The target was RteC (tetracycline regulation of excision) from Flavobacteriaceae.

Target sequence: MDKINTLVDEYQIKIINFHQDNLNEIANLRLLINLSSEYLQLLRLSVRQRGFISESDEISFFKNLKPIVSGHLKYFSHVHTYLMNRPKVSISRQRKYIHLILDKFEAHKSSELEFVKYYRHKSTRYDHIYFVRGLNSIDITNNINHFIDPEFSTSHDDKVAKIMAYDLLVTYYKNELIKLKSQKRISSRHTPPLLTQTFSWTASKTDLVELMYAINATGAVQNGNIDLKVLAEICESLFNIKLGNFYKTYGEIKAREGARTKFLDSLRLSLIKKMDEDNN

Starting minibinder sequence: MDYVERIREAVAGDPELREIFEILFKAAGNDPDNLFDVLFDAFFAPNDEKFIKRLLALEDILDEAREKQRR

Modelled complex:
Amino acid sequence: MDKINTLVDEYQIKIINFHQDNLNEIANLRLLINLSSEYLQLLRLSVRQRGFISESDEISFFKNLKPIVSGHLKYFSHVHTYLMNRPKVSISRQRKYIHLILDKFEAHKSSELEFVKYYRHKSTRYDHIYFVRGLNSIDITNNINHFIDPEFSTSHDDKVAKIMAYDLLVTYYKNELIKLKSQKRISSRHTPPLLTQTFSWTASKTDLVELMYAINATGAVQNGNIDLKVLAEICESLFNIKLGNFYKTYGEIKAREGARTKFLDSLRLSLIKKMDEDNN
Amino acid sequence: MDYVERIREAVAGDPELREIFEILFKAAGNDPDNLFDVLFDAFFAPNDEKFIKRLLALEDILDEAREKQRR
Repeated sequence: MDKINTLVDEYQIKIINFHQDNLNEIANLRLLINLSSEYLQLLRLSVRQRGFISESDEISFFKNLKPIVSGHLKYFSHVHTYLMNRPKVSISRQRKYIHLILDKFEAHKSSELEFVKYYRHKSTRYDHIYFVRGLNSIDITNNINHFIDPEFSTSHDDKVAKIMAYDLLVTYYKNELIKLKSQKRISSRHTPPLLTQTFSWTASKTDLVELMYAINATGAVQNGNIDLKVLAEICESLFNIKLGNFYKTYGEIKAREGARTKFLDSLRLSLIKKMDEDNN
Repeated sequence: MDYVERIREAVAGDPELREIFEILFKAAGNDPDNLFDVLFDAFFAPNDEKFIKRLLALEDILDEAREKQRR
């Protein structure tokens, strides 16, 4: 137990210096995930080499110590997936995505309400069942069970790790929502270096709407699976412009009595002219 | 080549990743649009660090295939 407590204390000291702003960087998350995995492996070796002096020590490890490390591993891994999968250009879509995630967490907690209550009230009545190895049935015929080490897991140690991860994630996402509110007011301040430049659209808004609809009609973006509203939001962000009711603008383009695609025709001719100039 | 075929080719040389992908794809209802939602949940299912590392490797493969689909 002394070596196990030392490992957990060392782990906690090493992660305490990472602030939430540091977590919004994929490289830092990868370091924290690797650190967490290293400490779980060190704990696994210690348990395999020494075992536990008593059932009380085994319960304390699986209920109170291992979940500190495995819970943070779940936390860091989840943030990693969030950063890789979140909407990248629309603050409104990012906020909606976070709310969907938070709703999902509440549903998960409700589905396991009896164990969550047991843990939150610090009950111990079933600890000898929940946090002792060898008392759970392991299905080795299919799915993920053969990725789980039965000498380093119990029936409920993972559930504690999940509760810890949910608590950390709720705090993380609340802070992300606060940052997104501030970022809406000072939107250029946290743009990546490639997006710190502002670009102005110097043709008409109607020309941009014509281009936007043409791109969407070709299916060139996401094999045609992109919502026109999303494409419009990208255009507005890229060119720092408000398109307004672009559905109405498209109706006006469609209703033209002359050339209906004046801007596209100009684009085609300008490119051909450039090609001709480059060859001469 | 479609998105799912790209993923299957990427995991073909790794039996463990192939097995994990097929488990997740079945959990997604054989619908590739649900793969990241199912992956998201999978990080909460096990507490084994080796499995988490496998999920991260699969996440990178899924993201890379998604980027190529956009091309």

All structures and binding outcomes here came from computational prediction, not from experiment.

## Round 1: I23Q + F43I + P46S

With I23Q + F43I + P46S, computed binding went up sharply. Binder I23 had rested against target N143, whereas Q23 lay against I144 and hydrogen-bonded to the backbone of N145. The binder's loop gained hydrogen bonds from the S46 backbone to target K74 and from N47 to target K66. I43 only grazed target S77, where F43 had packed.

Removing proline may have let the loop settle differently, but no replacement was tested alone. All three were carried forward as the reference, the best design so far.

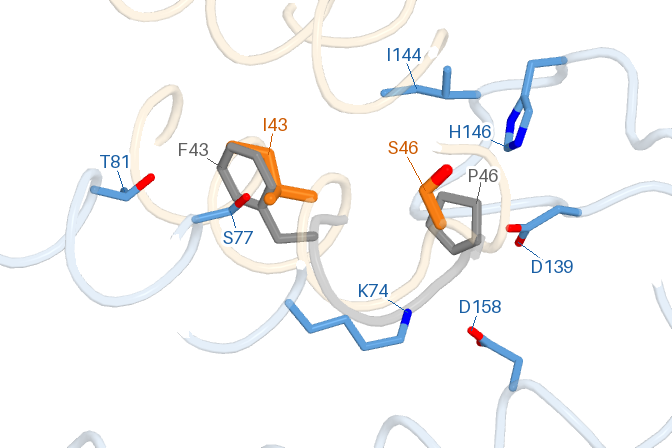
P46S and F43I near target K74, S77, T81 and D158, with old side chains in gray, new ones in orange and target residues in blue. Each close-up shows one of several predicted models, with close polar atoms joined by dashes; the text follows the consensus of the predictions, so the two can differ.

## Round 2: E59Q

E59Q left computed binding essentially unchanged. In the binder's fourth helix, glutamine kept glutamate's hydrogen bonds to target H80 and T81 and its packing against T81 and M84. The negative charge therefore seemed dispensable. The reference stayed as it was.

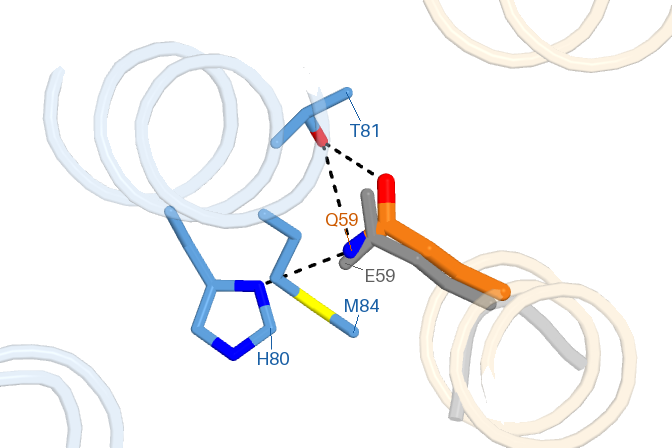
E59Q beside target H80, T81 and M84.

## Round 3: D48L

The D48L variant was predicted to bind far worse. Binder D48, in the loop before helix 4, had formed a salt bridge with target R44, and without it the complex could not be modelled reliably. Leucine cannot pair with arginine in this way, and it may also have disturbed the loop's shape. The replacement was dropped.

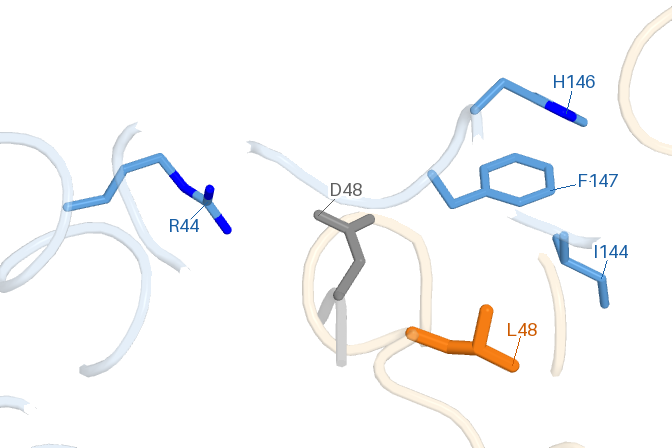
D48L near target R44, I144, H146 and F147.

## Round 4: F40Y + I52V + D63E

F40Y + I52V + D63E performed about as well as the reference in silico. Binder F40 had nestled against target H78, T81 and Y82, while Y40 met T81 and N85. V52 still reached target L73, and E63 still lay against target M84. The binder's D48 salt bridge disappeared, suggesting that its loss alone did not explain round 3. None of the replacements was kept.

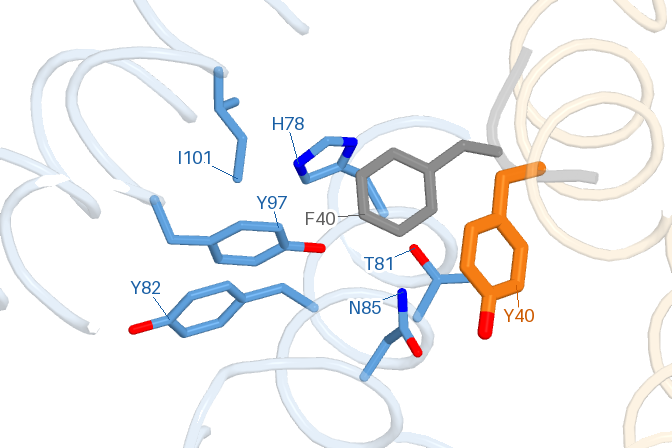
F40Y among target H78, T81, Y82 and N85.

## Round 5: I52V + L56N

I52V + L56N gave a much poorer predicted binder. No trustworthy complex emerged. In the reference, binder I52 touched target L73, and L56 sat against target I33, S77 and H80. Because V52 had been tolerated in round 4, suspicion fell on N56, whose short polar amide would be a poor substitute for leucine's nonpolar packing. Both were discarded.

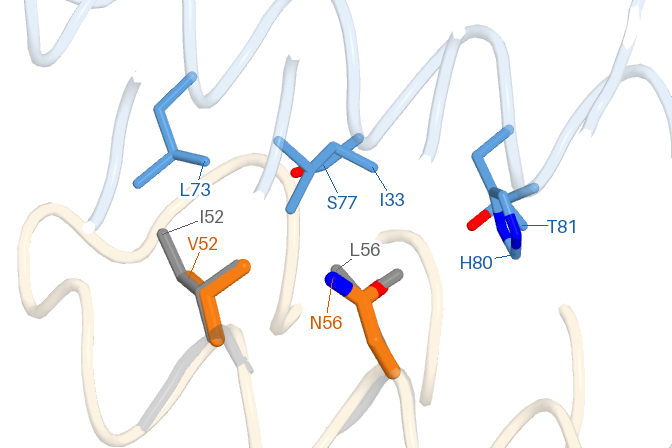
L56N and I52V laid onto the reference pose, near target I33, L73, S77 and H80.

## Round 6: F40L + E49Q + D63E

Computed binding went down with F40L + E49Q + D63E. Binder L40 retained target H78 and T81 but no longer reached Y82. Q49 hydrogen-bonded to target Q41 and R44, giving up glutamate's salt bridge to R44 and its contact with S37. E63 stayed against target M84, while binder N47 lost its hydrogen bonds.

The missing aromatic ring, the missing charge or both could have been responsible. The reference was retained.

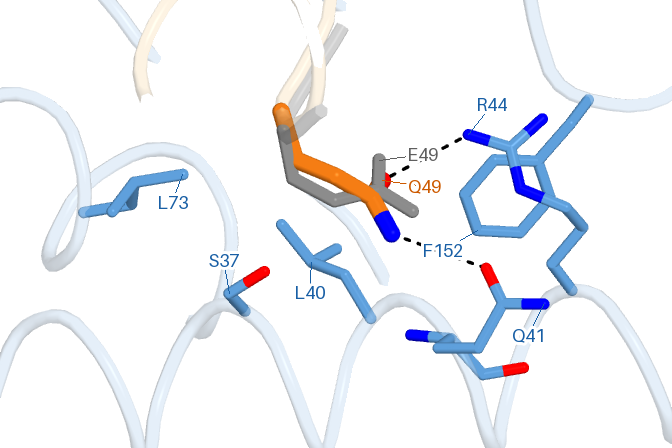
E49Q facing target S37, L40, Q41 and R44.

## Round 7: A27P + E49M

A27P + E49M was computed to be strongly unfavorable. The binder's placement became uncertain. Its A27 had made no consistent target contact, but proline lacks the backbone NH that a helix needs and may have distorted helix 2. Methionine, meanwhile, could not reproduce the salt bridge from binder E49 to target R44. These effects could not be separated, and neither replacement was kept.

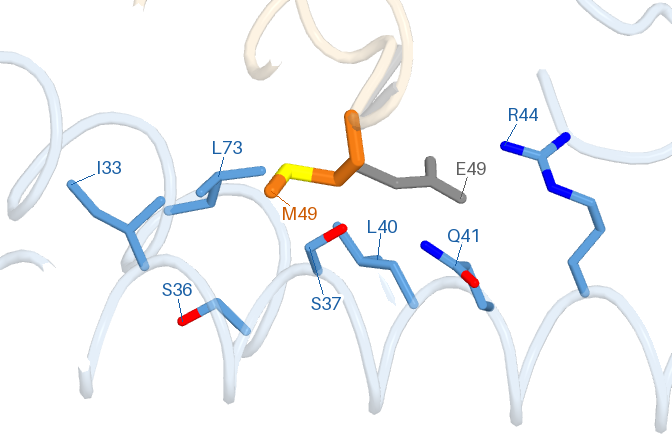
E49M laid onto the reference pose, near target S37, L40, Q41 and R44.

## Round 8: F44N + S46N + D60K

The combination F44N + S46N + D60K underperformed badly in silico. It yielded no dependable model of the complex. Binder F44 had occupied a pocket lined by target K74, K162, A165, Y166 and L169, which asparagine would probably fill poorly. The S46 bond to K74 used the backbone, making the effect of N46 hard to judge. D60K put a positive charge where a salt bridge to target R30 had been, inviting repulsion. All three were set aside.

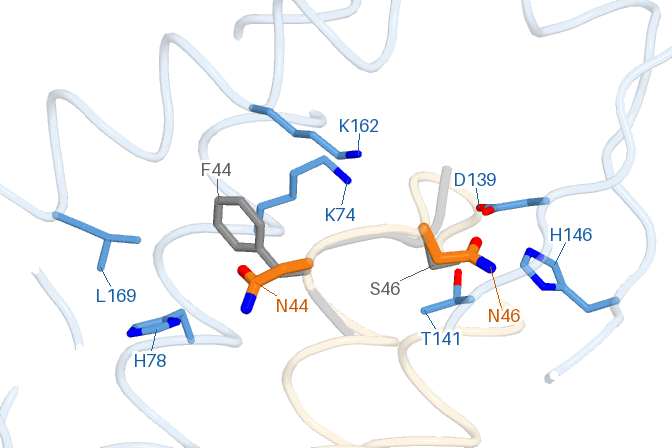
F44N and S46N laid onto the reference pose, near target K74, H78, K162 and L169.

## Round 9: D37T

D37T made no appreciable difference to computed binding. Neither aspartate nor threonine at this position in binder helix 3 engaged the target consistently, so there was apparently little to lose or gain. D37 remained in the reference.

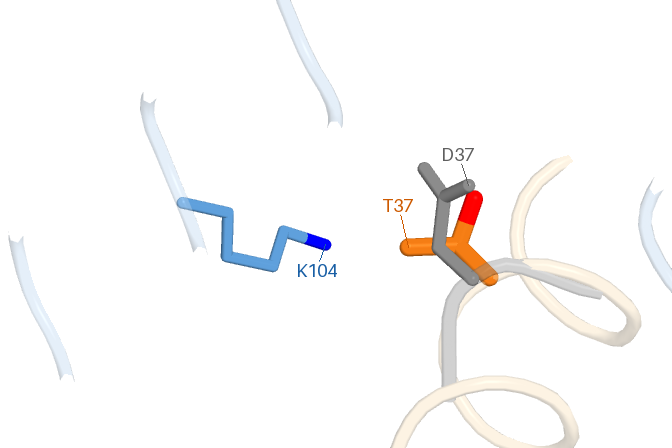
D37T near target K104.

## Round 10: F44M + D60E

F44M + D60E was predicted to bind better. Binder M44 kept the backbone hydrogen bond to target K74 and the packing against K74, Y166 and L169, while exchanging K162 and A165 for H78. The longer E60 preserved the salt bridge to target R30.

Flexible, nonpolar methionine may have fitted the pocket more comfortably, or glutamate's reach may have helped. The pair entered the reference together.

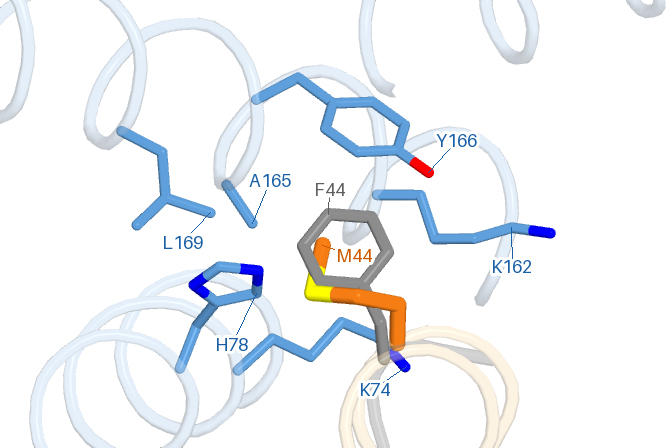
F44M among target K74, H78, Y166 and L169.

## Round 11: D37Y + M44R

With D37Y + M44R, computed binding went down steeply. No binding arrangement could be assigned with confidence. Binder D37 had only brushed target K104, whereas M44 had been lodged against target K74, H78, Y166 and L169. Arginine would bring positive charge into a partly nonpolar pocket beside a lysine, a plausible cause, although the bulky tyrosine could also have contributed. Neither was adopted.

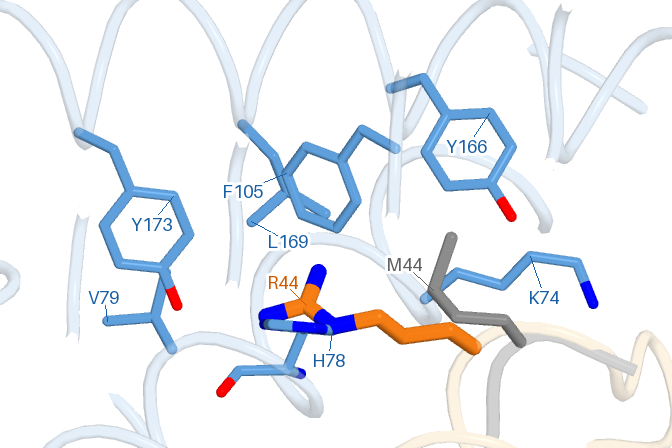
M44R laid onto the reference pose, near target K74, H78, Y166 and L169.

## Round 12: E59A

E59A outperformed the reference in silico. Binder E59 had hydrogen-bonded to target H80 and T81, yet alanine made only faint contact with T81 and M84. Nearby, binder F36 gained packing against target M84, I43 against T81 and L56 against H80.

Since glutamine had changed little in round 2, size seemed to matter more than charge. A small, helix-favoring residue may have let its neighbors settle against the target. A59 joined the reference.

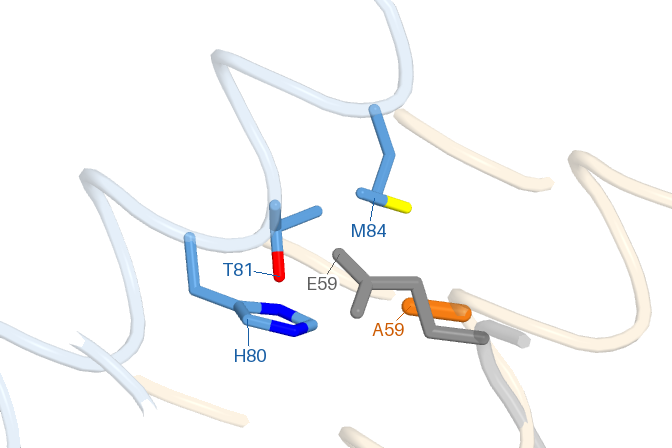
E59A beside target H80, T81 and M84.

## Round 13: D37Y + E60Q

D37Y + E60Q produced a poorer predicted binder. Binder Y37 found new packing against target Y97 and K104. Q60, however, lay against target M84, having lost glutamate's salt bridge to R30 and hydrogen bond to H80. The lost charge was a plausible cause, though not an isolated one, and the pair was dropped.

That a complex could be modelled with Y37 also pointed toward M44R as the main difficulty in round 11.

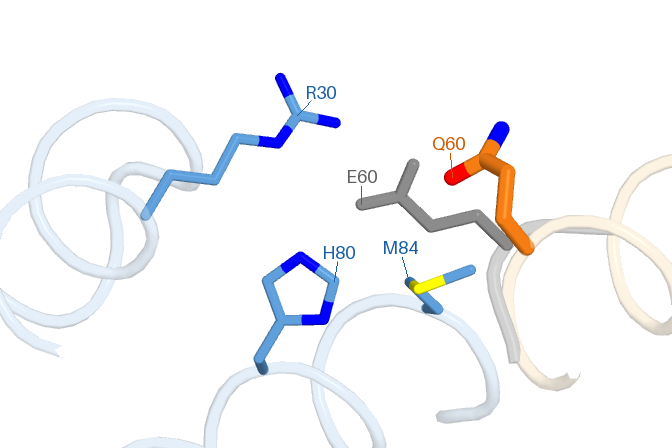
E60Q near target R30, H80 and M84.

## Round 14: R66N

R66N was computed to be highly unfavorable. Late in helix 4, binder R66 had hydrogen-bonded to target N85 and the backbone of M84. With asparagine, the predicted complex became unreliable, perhaps because the shorter side chain could not span that distance. R66 was retained.

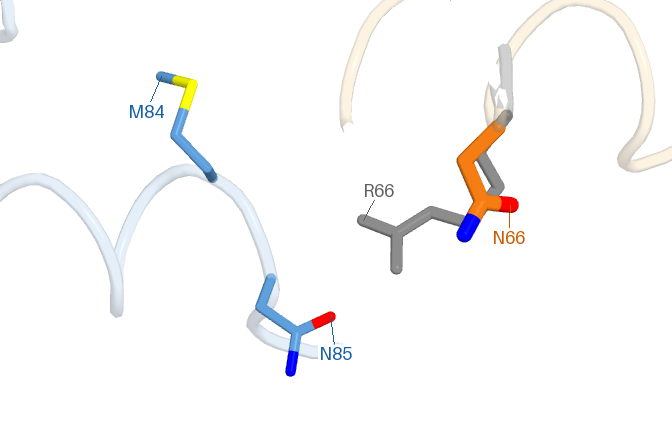
R66N laid onto the reference pose, near target M84 and N85.

## The design and its lessons

The best design came from round 12 and carried I23Q + F43I + F44M + P46S + E59A + D60E. It was predicted to bind far better than the start, with a confidently modelled interface.

Final sequence: MDYVERIREAVAGDPELREIFEQLFKAAGNDPDNLFDVLFDAIMASNDEKFIKRLLALAEILDEAREKQRR

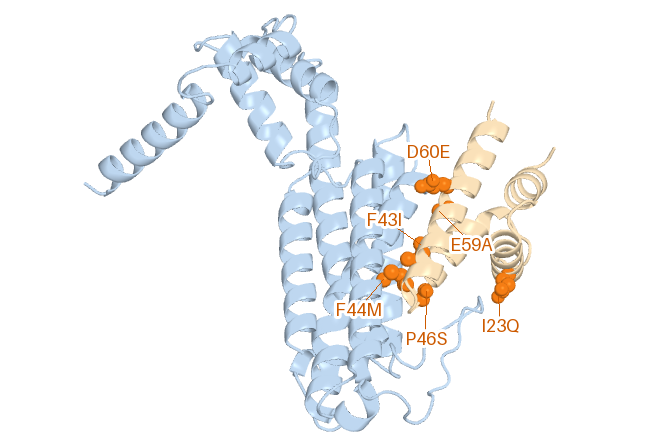
The whole final complex, with the target in pale blue, the binder in pale orange and side chains that differ from the start as orange spheres.

The predictions favored nonpolar binder side chains against the target's helices: methionine at 44 in the pocket by Y166 and L169, leucine at 56 against I33 and H80, and phenylalanine at 40 against H78 and Y82. Beside these, they preferred a small residue at 59, even at the cost of hydrogen bonds.

Around that core, the models favored acidic binder residues at 48 and 49 facing target R44 and at 60 facing target R30, along with arginine at 66 reaching target M84 and N85. Binder Q23, I43 and S46 were supported only as a group.

The clearest things to avoid were leucine at binder position 48 and asparagine at 66. Evidence from combined replacements also argued against polar or charged residues at 44, asparagine at 56, loss of negative charge at 49 or 60, and proline within helix 2.